# Substitutions in a nanobody against a DUF3836 domain-containing protein

The target is a DUF3836 domain-containing protein from Bacteroidaceae.

Target sequence: MKATNLFKALAFSVLTLVSALNTEAKAQDNFITNDEVKNNLVVSRTIYKLDGNYLHNHIRYEFAYDEQNRLICKTANKWDGTSDKWEPYFQMTYRYEAGEIIMNYARWNESNHSYSKDMQQSVYALDEDNTPVVCQTVDKTVSMAEHK

Starting nanobody, numbered sequentially along the chain: QVQLQESGGGLVQPGGSLRLSCAASGLTFSIIAAGWFRQAPGKEREFVAMIFRRTGSTDYADSVKGRFTISRDNGKNTVYLQMDSLKPEDTAVYYCAASTNFLGAWIDEFEYSSWGQGTQVTVSS

A model of the two together, with the target as the first chain:
Amino acid sequence: MKATNLFKALAFSVLTLVSALNTEAKAQDNFITNDEVKNNLVVSRTIYKLDGNYLHNHIRYEFAYDEQNRLICKTANKWDGTSDKWEPYFQMTYRYEAGEIIMNYARWNESNHSYSKDMQQSVYALDEDNTPVVCQTVDKTVSMAEHK
Amino acid sequence: QVQLQESGGGLVQPGGSLRLSCAASGLTFSIIAAGWFRQAPGKEREFVAMIFRRTGSTDYADSVKGRFTISRDNGKNTVYLQMDSLKPEDTAVYYCAASTNFLGAWIDEFEYSSWGQGTQVTVSS
Repeated sequence: MKATNLFKALAFSVLTLVSALNTEAKAQDNFITNDEVKNNLVVSRTIYKLDGNYLHNHIRYEFAYDEQNRLICKTANKWDGTSDKWEPYFQMTYRYEAGEIIMNYARWNESNHSYSKDMQQSVYALDEDNTPVVCQTVDKTVSMAEHK
Repeated sequence: QVQLQESGGGLVQPGGSLRLSCAASGLTFSIIAAGWFRQAPGKEREFVAMIFRRTGSTDYADSVKGRFTISRDNGKNTVYLQMDSLKPEDTAVYYCAASTNFLGAWIDEFEYSSWGQGTQVTVSS
């Protein structure tokens, strides 16, 4: 079991990195991507919108990793051209427990200046061949909304 | 590898209803989530609704919650957007999108690898 958990942790690290980098921009829609890499890991990705000869800020992702180089947080900020500021957009967190990936997302709530507690939680497990299988998706907004 | 075709757009009065359809073809078994986005003139494309293919779980933009309903028919590889109580601010081109990313944030347009051509919805008296 423990040797299996170490192997699963390594497989999760590779799978999570690929998924974090699997962000697509429609190049034909005038988007340009720039990555900041540190220790062979993408730590920031900025997508620009090309308008004529000028690049405009559009969205920026920041990625955090644990000591095993597994993605634990993906934070997105969107450019607000009206205020000339990056505004929070959403945050994804990832936990690795008992051969599972527990993924949560939260949207930024401008009213509260905090991430929403309404997060869809997805649980992915590795099967015996270390292939991810979706176990469940839980909509946490119903439970949290009762505590407003 | 996934092709999407929207239909059902049109002109409707405020308070009216429309039902958009999005038919998927190609490697449809690889789809993890499907969504609808919209873009009004002069505005950025924004998230409207999404549905997980396997579980049928959904999420909605706050501006449409309670008025719009996303659903799917996996047997027909089709996703629907029922739009009720339409308002002039709902006027936009509506795009269907599909994602194969099982670790993505599906409110983010850049998680979607396949897009339809868009269908115009106009709400005007």

All structures and binding effects here are computed, not measured.

## 1. F102I+F110Y

The predicted effect of F102I+F110Y is neutral for binding. In CDR3, F102 touches target L15, Y124 and P132, with a backbone hydrogen bond to Y124; isoleucine keeps only P132. Binder F110 lies against target T23, F31, I47, H58 and I59, whereas tyrosine meets I47 and Y61. The nanobody repositions, losing polar links to target Y105 and R107 but gaining contacts with Y124 and V134, which may compensate. The starting design remains the parent sequence.

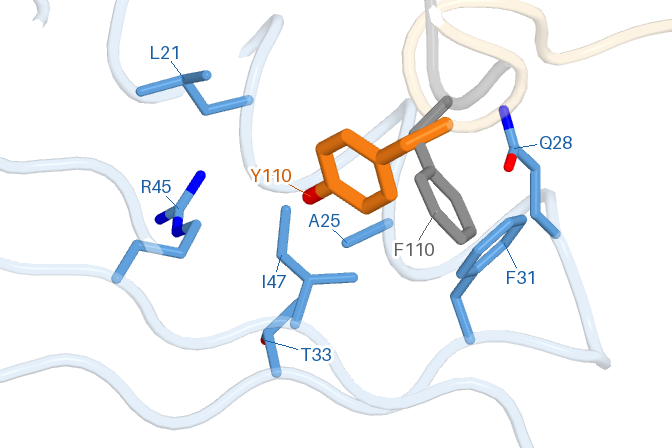
F110Y near target F31, R45 and I47, with the old side chain gray, the new one orange and target residues blue. Each close-up shows one of several predicted models, with close polar atoms joined by dashes; the discussion ignores those that don't recur across predictions.

## 2. L103I

The L103I mutant is predicted to be no different from the parent sequence in binding. This CDR3 leucine contacts target T16, S19, Y94, M103 and Y124, and its backbone hydrogen-bonds to Y94. Isoleucine, in an altered pose, retains only M103 and Y124. Either aliphatic shape seems acceptable on this hydrophobic patch, and leucine stays.

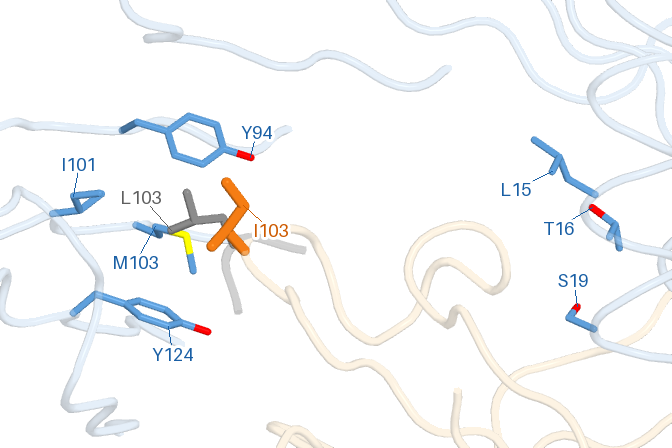
L103I with target Y94, M103 and Y124.

## 3. S57D

For S57D, we'd expect binding to be stronger than that of the parent sequence. The CDR2 serine only grazes target T137, while the larger aspartate rests against it. No new salt bridge appears, so closer fit is a plausible explanation. This mutant becomes the parent sequence.

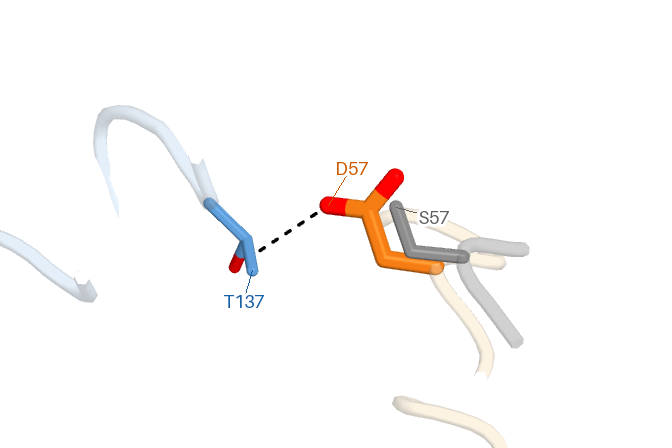
S57D beside target T137.

## 4. A105E

Against the target, A105E is predicted to perform far worse than the parent sequence. The CDR3 alanine nestles against target F90, M92 and Y105, and with glutamate no reliable binding arrangement emerges. A long, charged side chain probably suits this largely nonpolar spot poorly. Alanine stays.

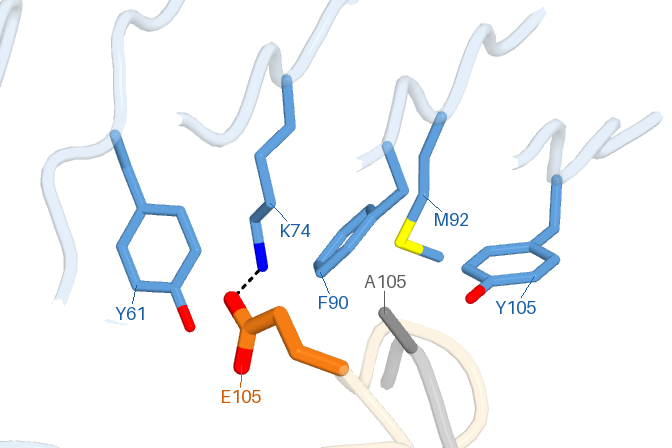
A105E with target F90, M92 and Y105.

## 5. W106F

For W106F, the predicted strength of binding grows. The CDR3 tryptophan touches target M103, but phenylalanine has no persistent partner, and binder L103 also loses target Y124. These losses do not explain the gain, though a smaller ring might let the loop settle more comfortably. W106F joins S57D in the parent sequence.

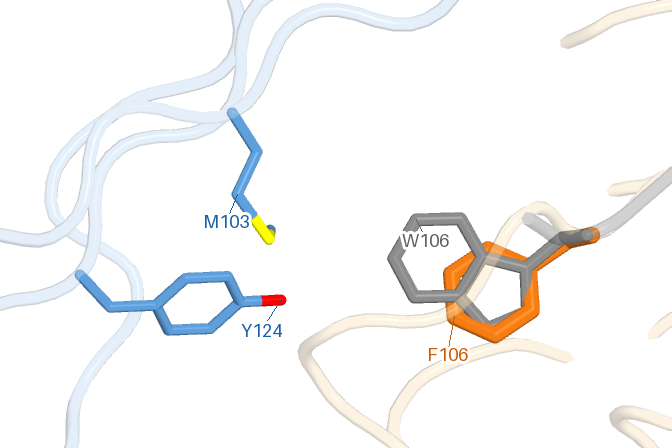
W106F near target M103 and Y124.

## 6. S113E

Modeled next is S113E, which appears to impair binding. Neither side chain at this CDR3 position engages the target consistently, so the effect is probably indirect. The nanobody moves, gaining a salt bridge from its E44 to target K78 and some nonpolar contacts. However, binder D59 loses its salt bridge to target R107, and binder F102 releases target Y124. Serine is retained.

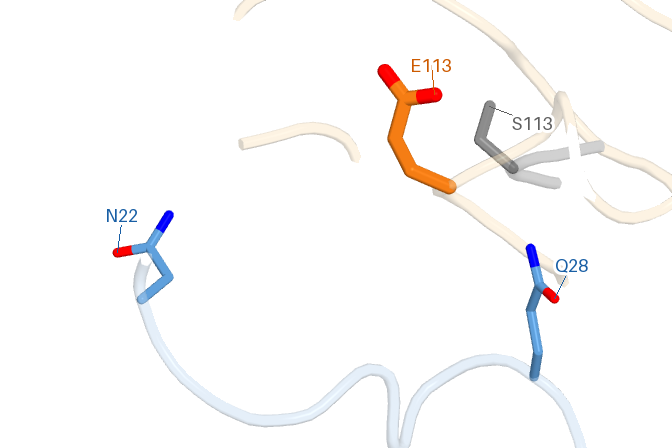
S113E with target N22 and Q28.

## 7. A105E+I107F

The predicted effect of A105E+I107F is strongly unfavorable for binding. In the parent sequence, CDR3 residue I107 lies against target Y89, F90, Y105 and R107, with a backbone hydrogen bond to Y89, and binder A105 shares F90 and Y105. The mutant yields no trustworthy pose. Since A105E alone did the same, glutamate is the likely cause. Neither substitution is kept.

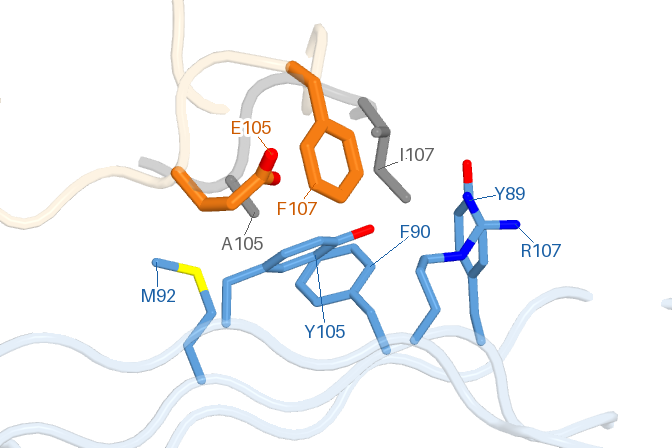
A105E+I107F with target Y89, F90, M92, Y105 and R107.

## 8. E111S

The E111S mutant is predicted to be a weaker binder than the parent sequence. This CDR3 glutamate forms a salt bridge with target K74. Serine, short and uncharged, finds no lasting partner, and binder L103 loses target I101. The charge pair appears to contribute, so glutamate stays.

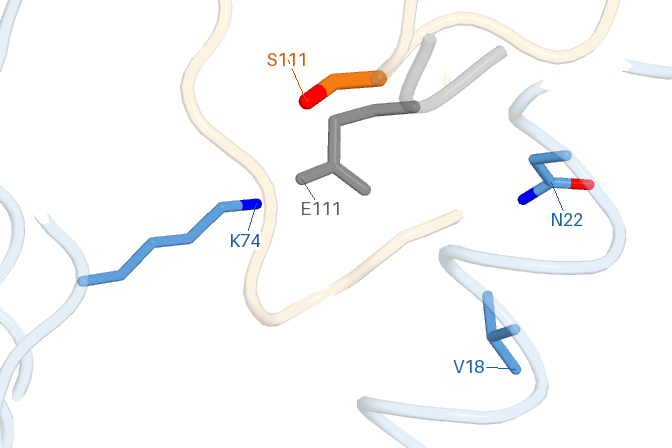
E111S with target V18, N22 and K74.

## 9. D59H

For D59H, we'd expect binding to be weaker than that of the parent sequence. The CDR2 aspartate pairs with the positive charge of target R107. Histidine instead hydrogen-bonds to target Q120 and touches T137. As the nanobody reorients, its I107 loses target F90 and R107. The new contacts apparently fall short of the old in this setting, and aspartate is retained.

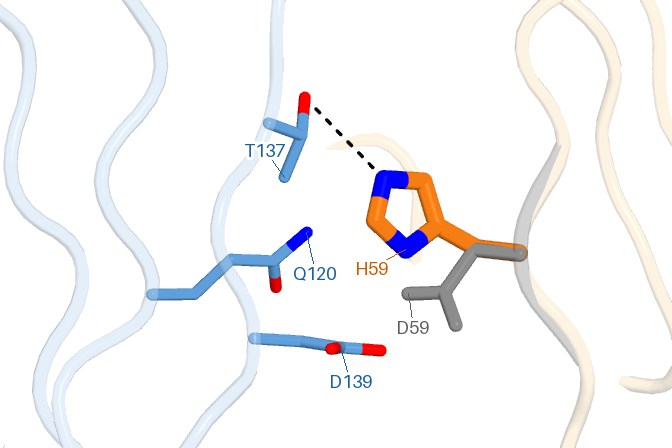
D59H with target Q120, T137 and D139, the old binder laid onto the new pose.

## 10. F52Y+G104N

Against the target, F52Y+G104N is predicted to perform worse than the parent sequence. F52 in CDR2 skims target Q120, S122, Y124 and T137; tyrosine skims all but Y124. G104 in CDR3 brushes target M92, and asparagine also brushes K74. Binder F102 loses its backbone hydrogen bond to target Y124. Replacing a flexible glycine could strain the loop, but neither substitution is isolated, and both are dropped.

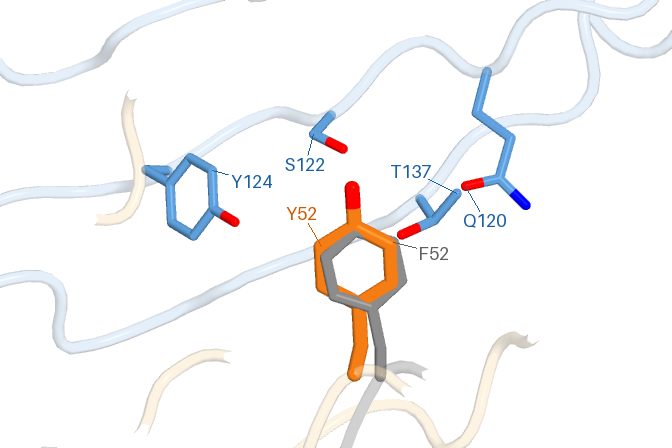
F52Y with target Q120, S122, Y124 and T137.

## 11. D59H+I107Y

For D59H+I107Y, the predicted strength of binding persists. Histidine again trades the salt bridge with target R107 for contacts with Q120 and T137. The new CDR3 tyrosine keeps target Y105, gives up Y89, F90 and R107, and also hydrogen-bonds to Q120. In the rearranged complex, binder E44 pairs with target K78 and binder L103 reaches target L71. Because D59H alone was unfavorable, tyrosine seems to compensate. The parent sequence is unchanged.

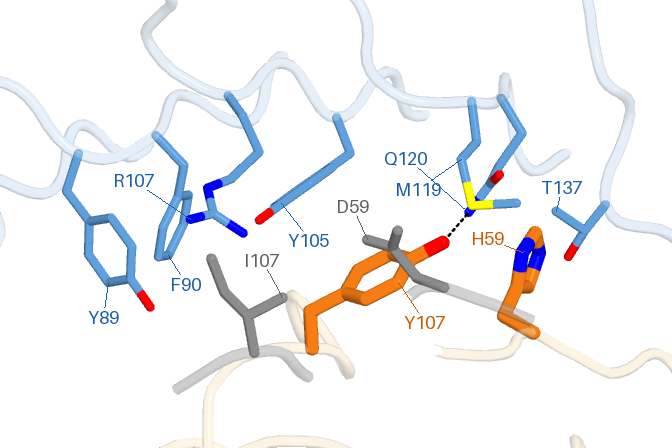
D59H+I107Y with target Y105, R107, Q120 and T137.

## 12. F29S+F52L

The modeled pair F29S+F52L appears to enhance binding. Position 29, in CDR1, has no stable contact with the target before or after. In CDR2, leucine only grazes target S122, where phenylalanine skimmed a wider area, and nearby binder R54 now rests against target C135. Less bulk may let CDR2 approach differently, although the credit cannot be divided between the substitutions. Both enter the parent sequence.

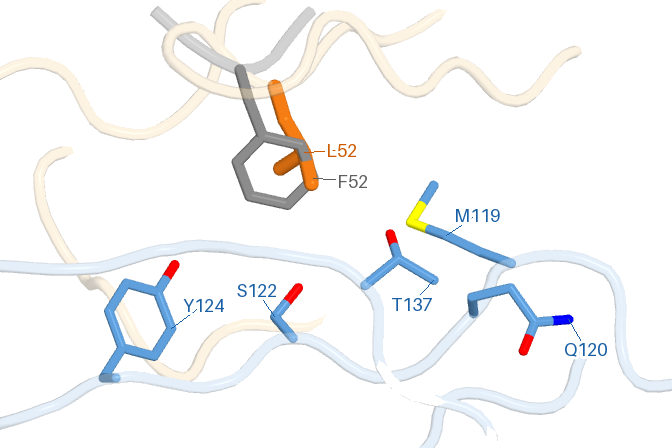
F52L with target Q120, S122, Y124 and T137.

## 13. A105E+I107F

On the updated parent sequence, the predicted effect of A105E+I107F is strongly unfavorable. This time a displaced pose is found, with glutamate against target M92 and Y105 and phenylalanine lacking any regular partner. Binder D59 and Y60 lose their links to target R107, and D59 its hydrogen bond to target Y105. Accommodating glutamate may pull the neighboring polar network apart. The pair is discarded.

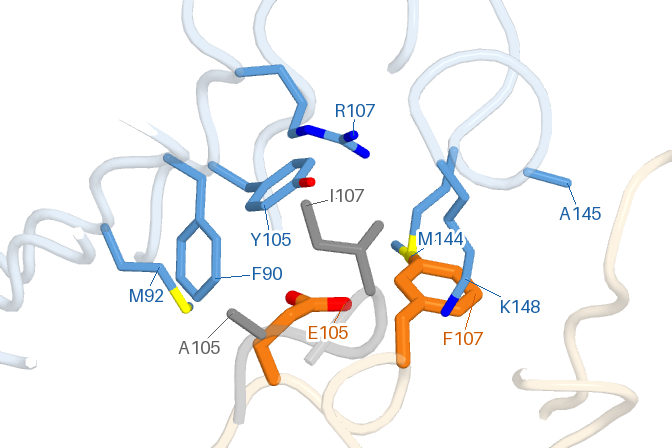
A105E+I107F with target F90, M92, Y105 and R107.

## 14. A105E

Alone on this parent sequence, A105E is predicted to be a much weaker binder. Glutamate touches the same target residues as alanine: F90, M92 and Y105. Yet the nanobody shifts, separating its R54 from target C135 and its D59 from target Y105. Keeping the same neighbors does not ensure a good fit, since a carboxylate sheds water at a cost that nonpolar groups cannot repay. Alanine stays.

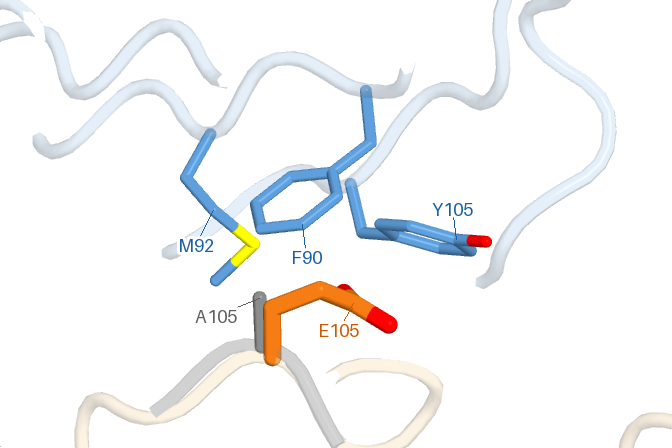
A105E with target F90, M92 and Y105.

## 15. Y112W

For Y112W, we'd expect binding to be far weaker than that of the parent sequence. Neither ring at this CDR3 position holds a contact with the target. The pose nevertheless changes: binder E44 gains target K78, but binder D59, L103 and E109 lose target Y105, I101 and H58, respectively. Tyrosine may support the loop in a way the bulkier tryptophan cannot, and it is retained.

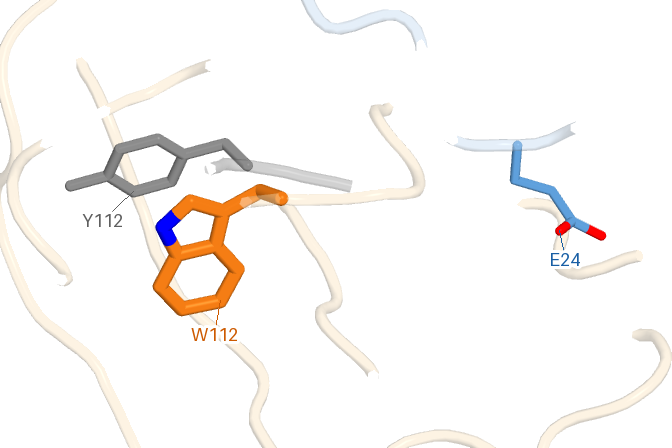
Y112W with target E24.

## 16. T28I

Against the target, T28I is predicted to perform on par with the parent sequence. Neither threonine nor isoleucine at this CDR1 position engages the target, so the extra hydrophobic surface presumably has nothing to cover. Threonine stays.

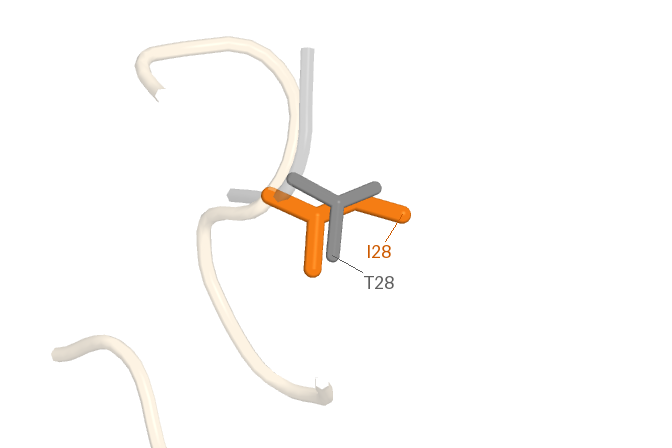
T28I, with no target residue close enough to draw.

## 17. I107F

For I107F, the predicted strength of binding persists. Phenylalanine keeps target F90, Y105 and R107 but loses Y89, including the backbone hydrogen bond. With the nanobody repositioned, its D57 gains target T137, while its D62, A105 and E109 lose target R107, Y105 and H58, respectively. The ring seems tolerated, which further implicates glutamate in the A105E+I107F mutants. Isoleucine stays.

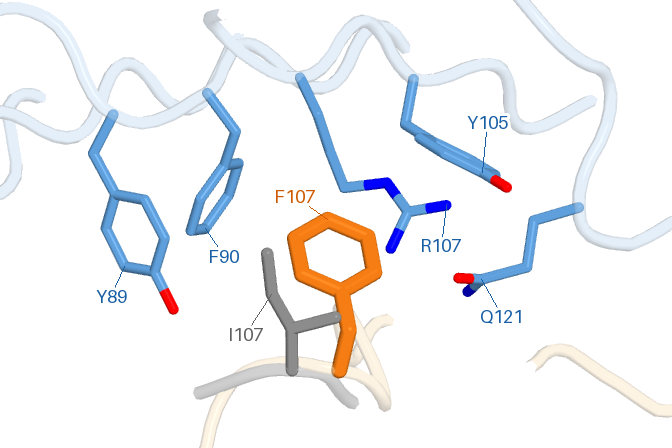
I107F with target Y89, F90, Y105 and R107.

## 18. F102P+I107F

In the model, F102P+I107F appears to impair binding. Binder F102 lies against target Y124 and P132 and hydrogen-bonds to Y124 through its backbone; proline merely brushes Y124. Phenylalanine at binder position 107 keeps only target F90 and Y105. In the altered pose, binder R54 loses target C135 and binder D62 loses target R107. Since I107F alone was neutral, the small, rigid proline is the probable cause, at least in this pairing. Neither is kept.

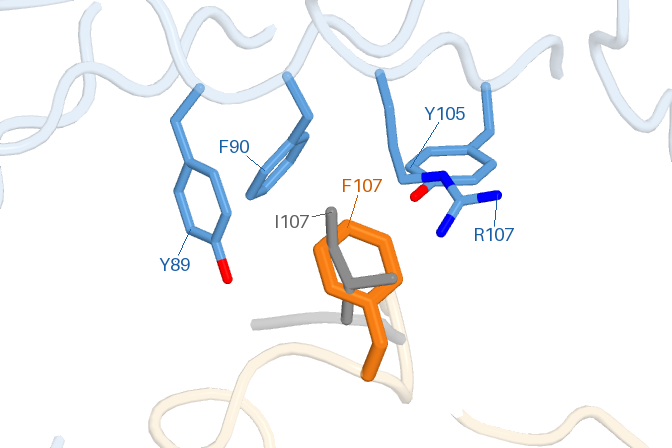
I107F with target Y89, F90, Y105 and R107.

## What the target wants from a binder

The best design is F29S+F52L+S57D+W106F. It is predicted to bind far better than the starting nanobody, with moderate confidence in its modeled interface.

Final sequence: QVQLQESGGGLVQPGGSLRLSCAASGLTSSIIAAGWFRQAPGKEREFVAMILRRTGDTDYADSVKGRFTISRDNGKNTVYLQMDSLKPEDTAVYYCAASTNFLGAFIDEFEYSSWGQGTQVTVSS

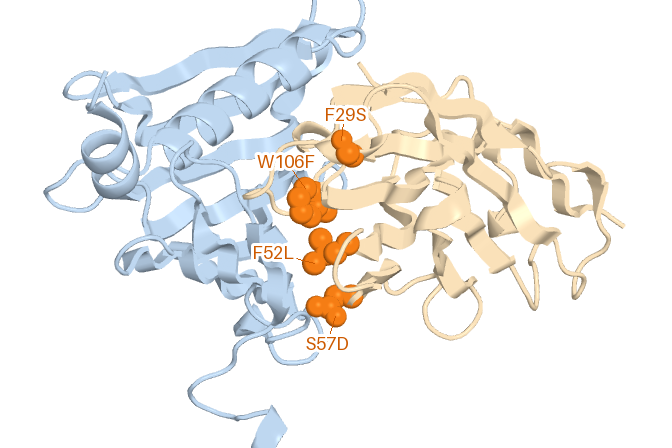
The whole final complex, with the target pale blue, the binder pale orange and side chains that differ from the start as orange spheres.

The predictions favor a CDR3 that lays hydrophobic side chains across the target's strands. Binder F102 covers target Y124 and P132, L103 meets Y94, I101 and M103, I107 meets Y89, F90, Y105 and R107, and F110 meets F31, I47, H58 and I59. Backbone hydrogen bonds accompany the first three. Similar hydrophobic replacements can be tolerated at these positions, but none brings a predicted gain. At binder position 105, small, nonpolar alanine suits target F90, M92 and Y105.

Around this core, the models favor acids facing the target's positive charges: binder D59 and D62 at target R107, and binder E111 at target K74. Binder D108 and E109 also hydrogen-bond to target Y61 and H58, though neither was varied. The predicted gains all come from the periphery: aspartate at 57, phenylalanine at 106, and serine at 29 together with leucine at 52.

The predictions argue most strongly against glutamate at binder position 105 and tryptophan at 112. They also disfavor glutamate at 113, probably proline at 102, and removing the acids at 59 or 111 without compensation.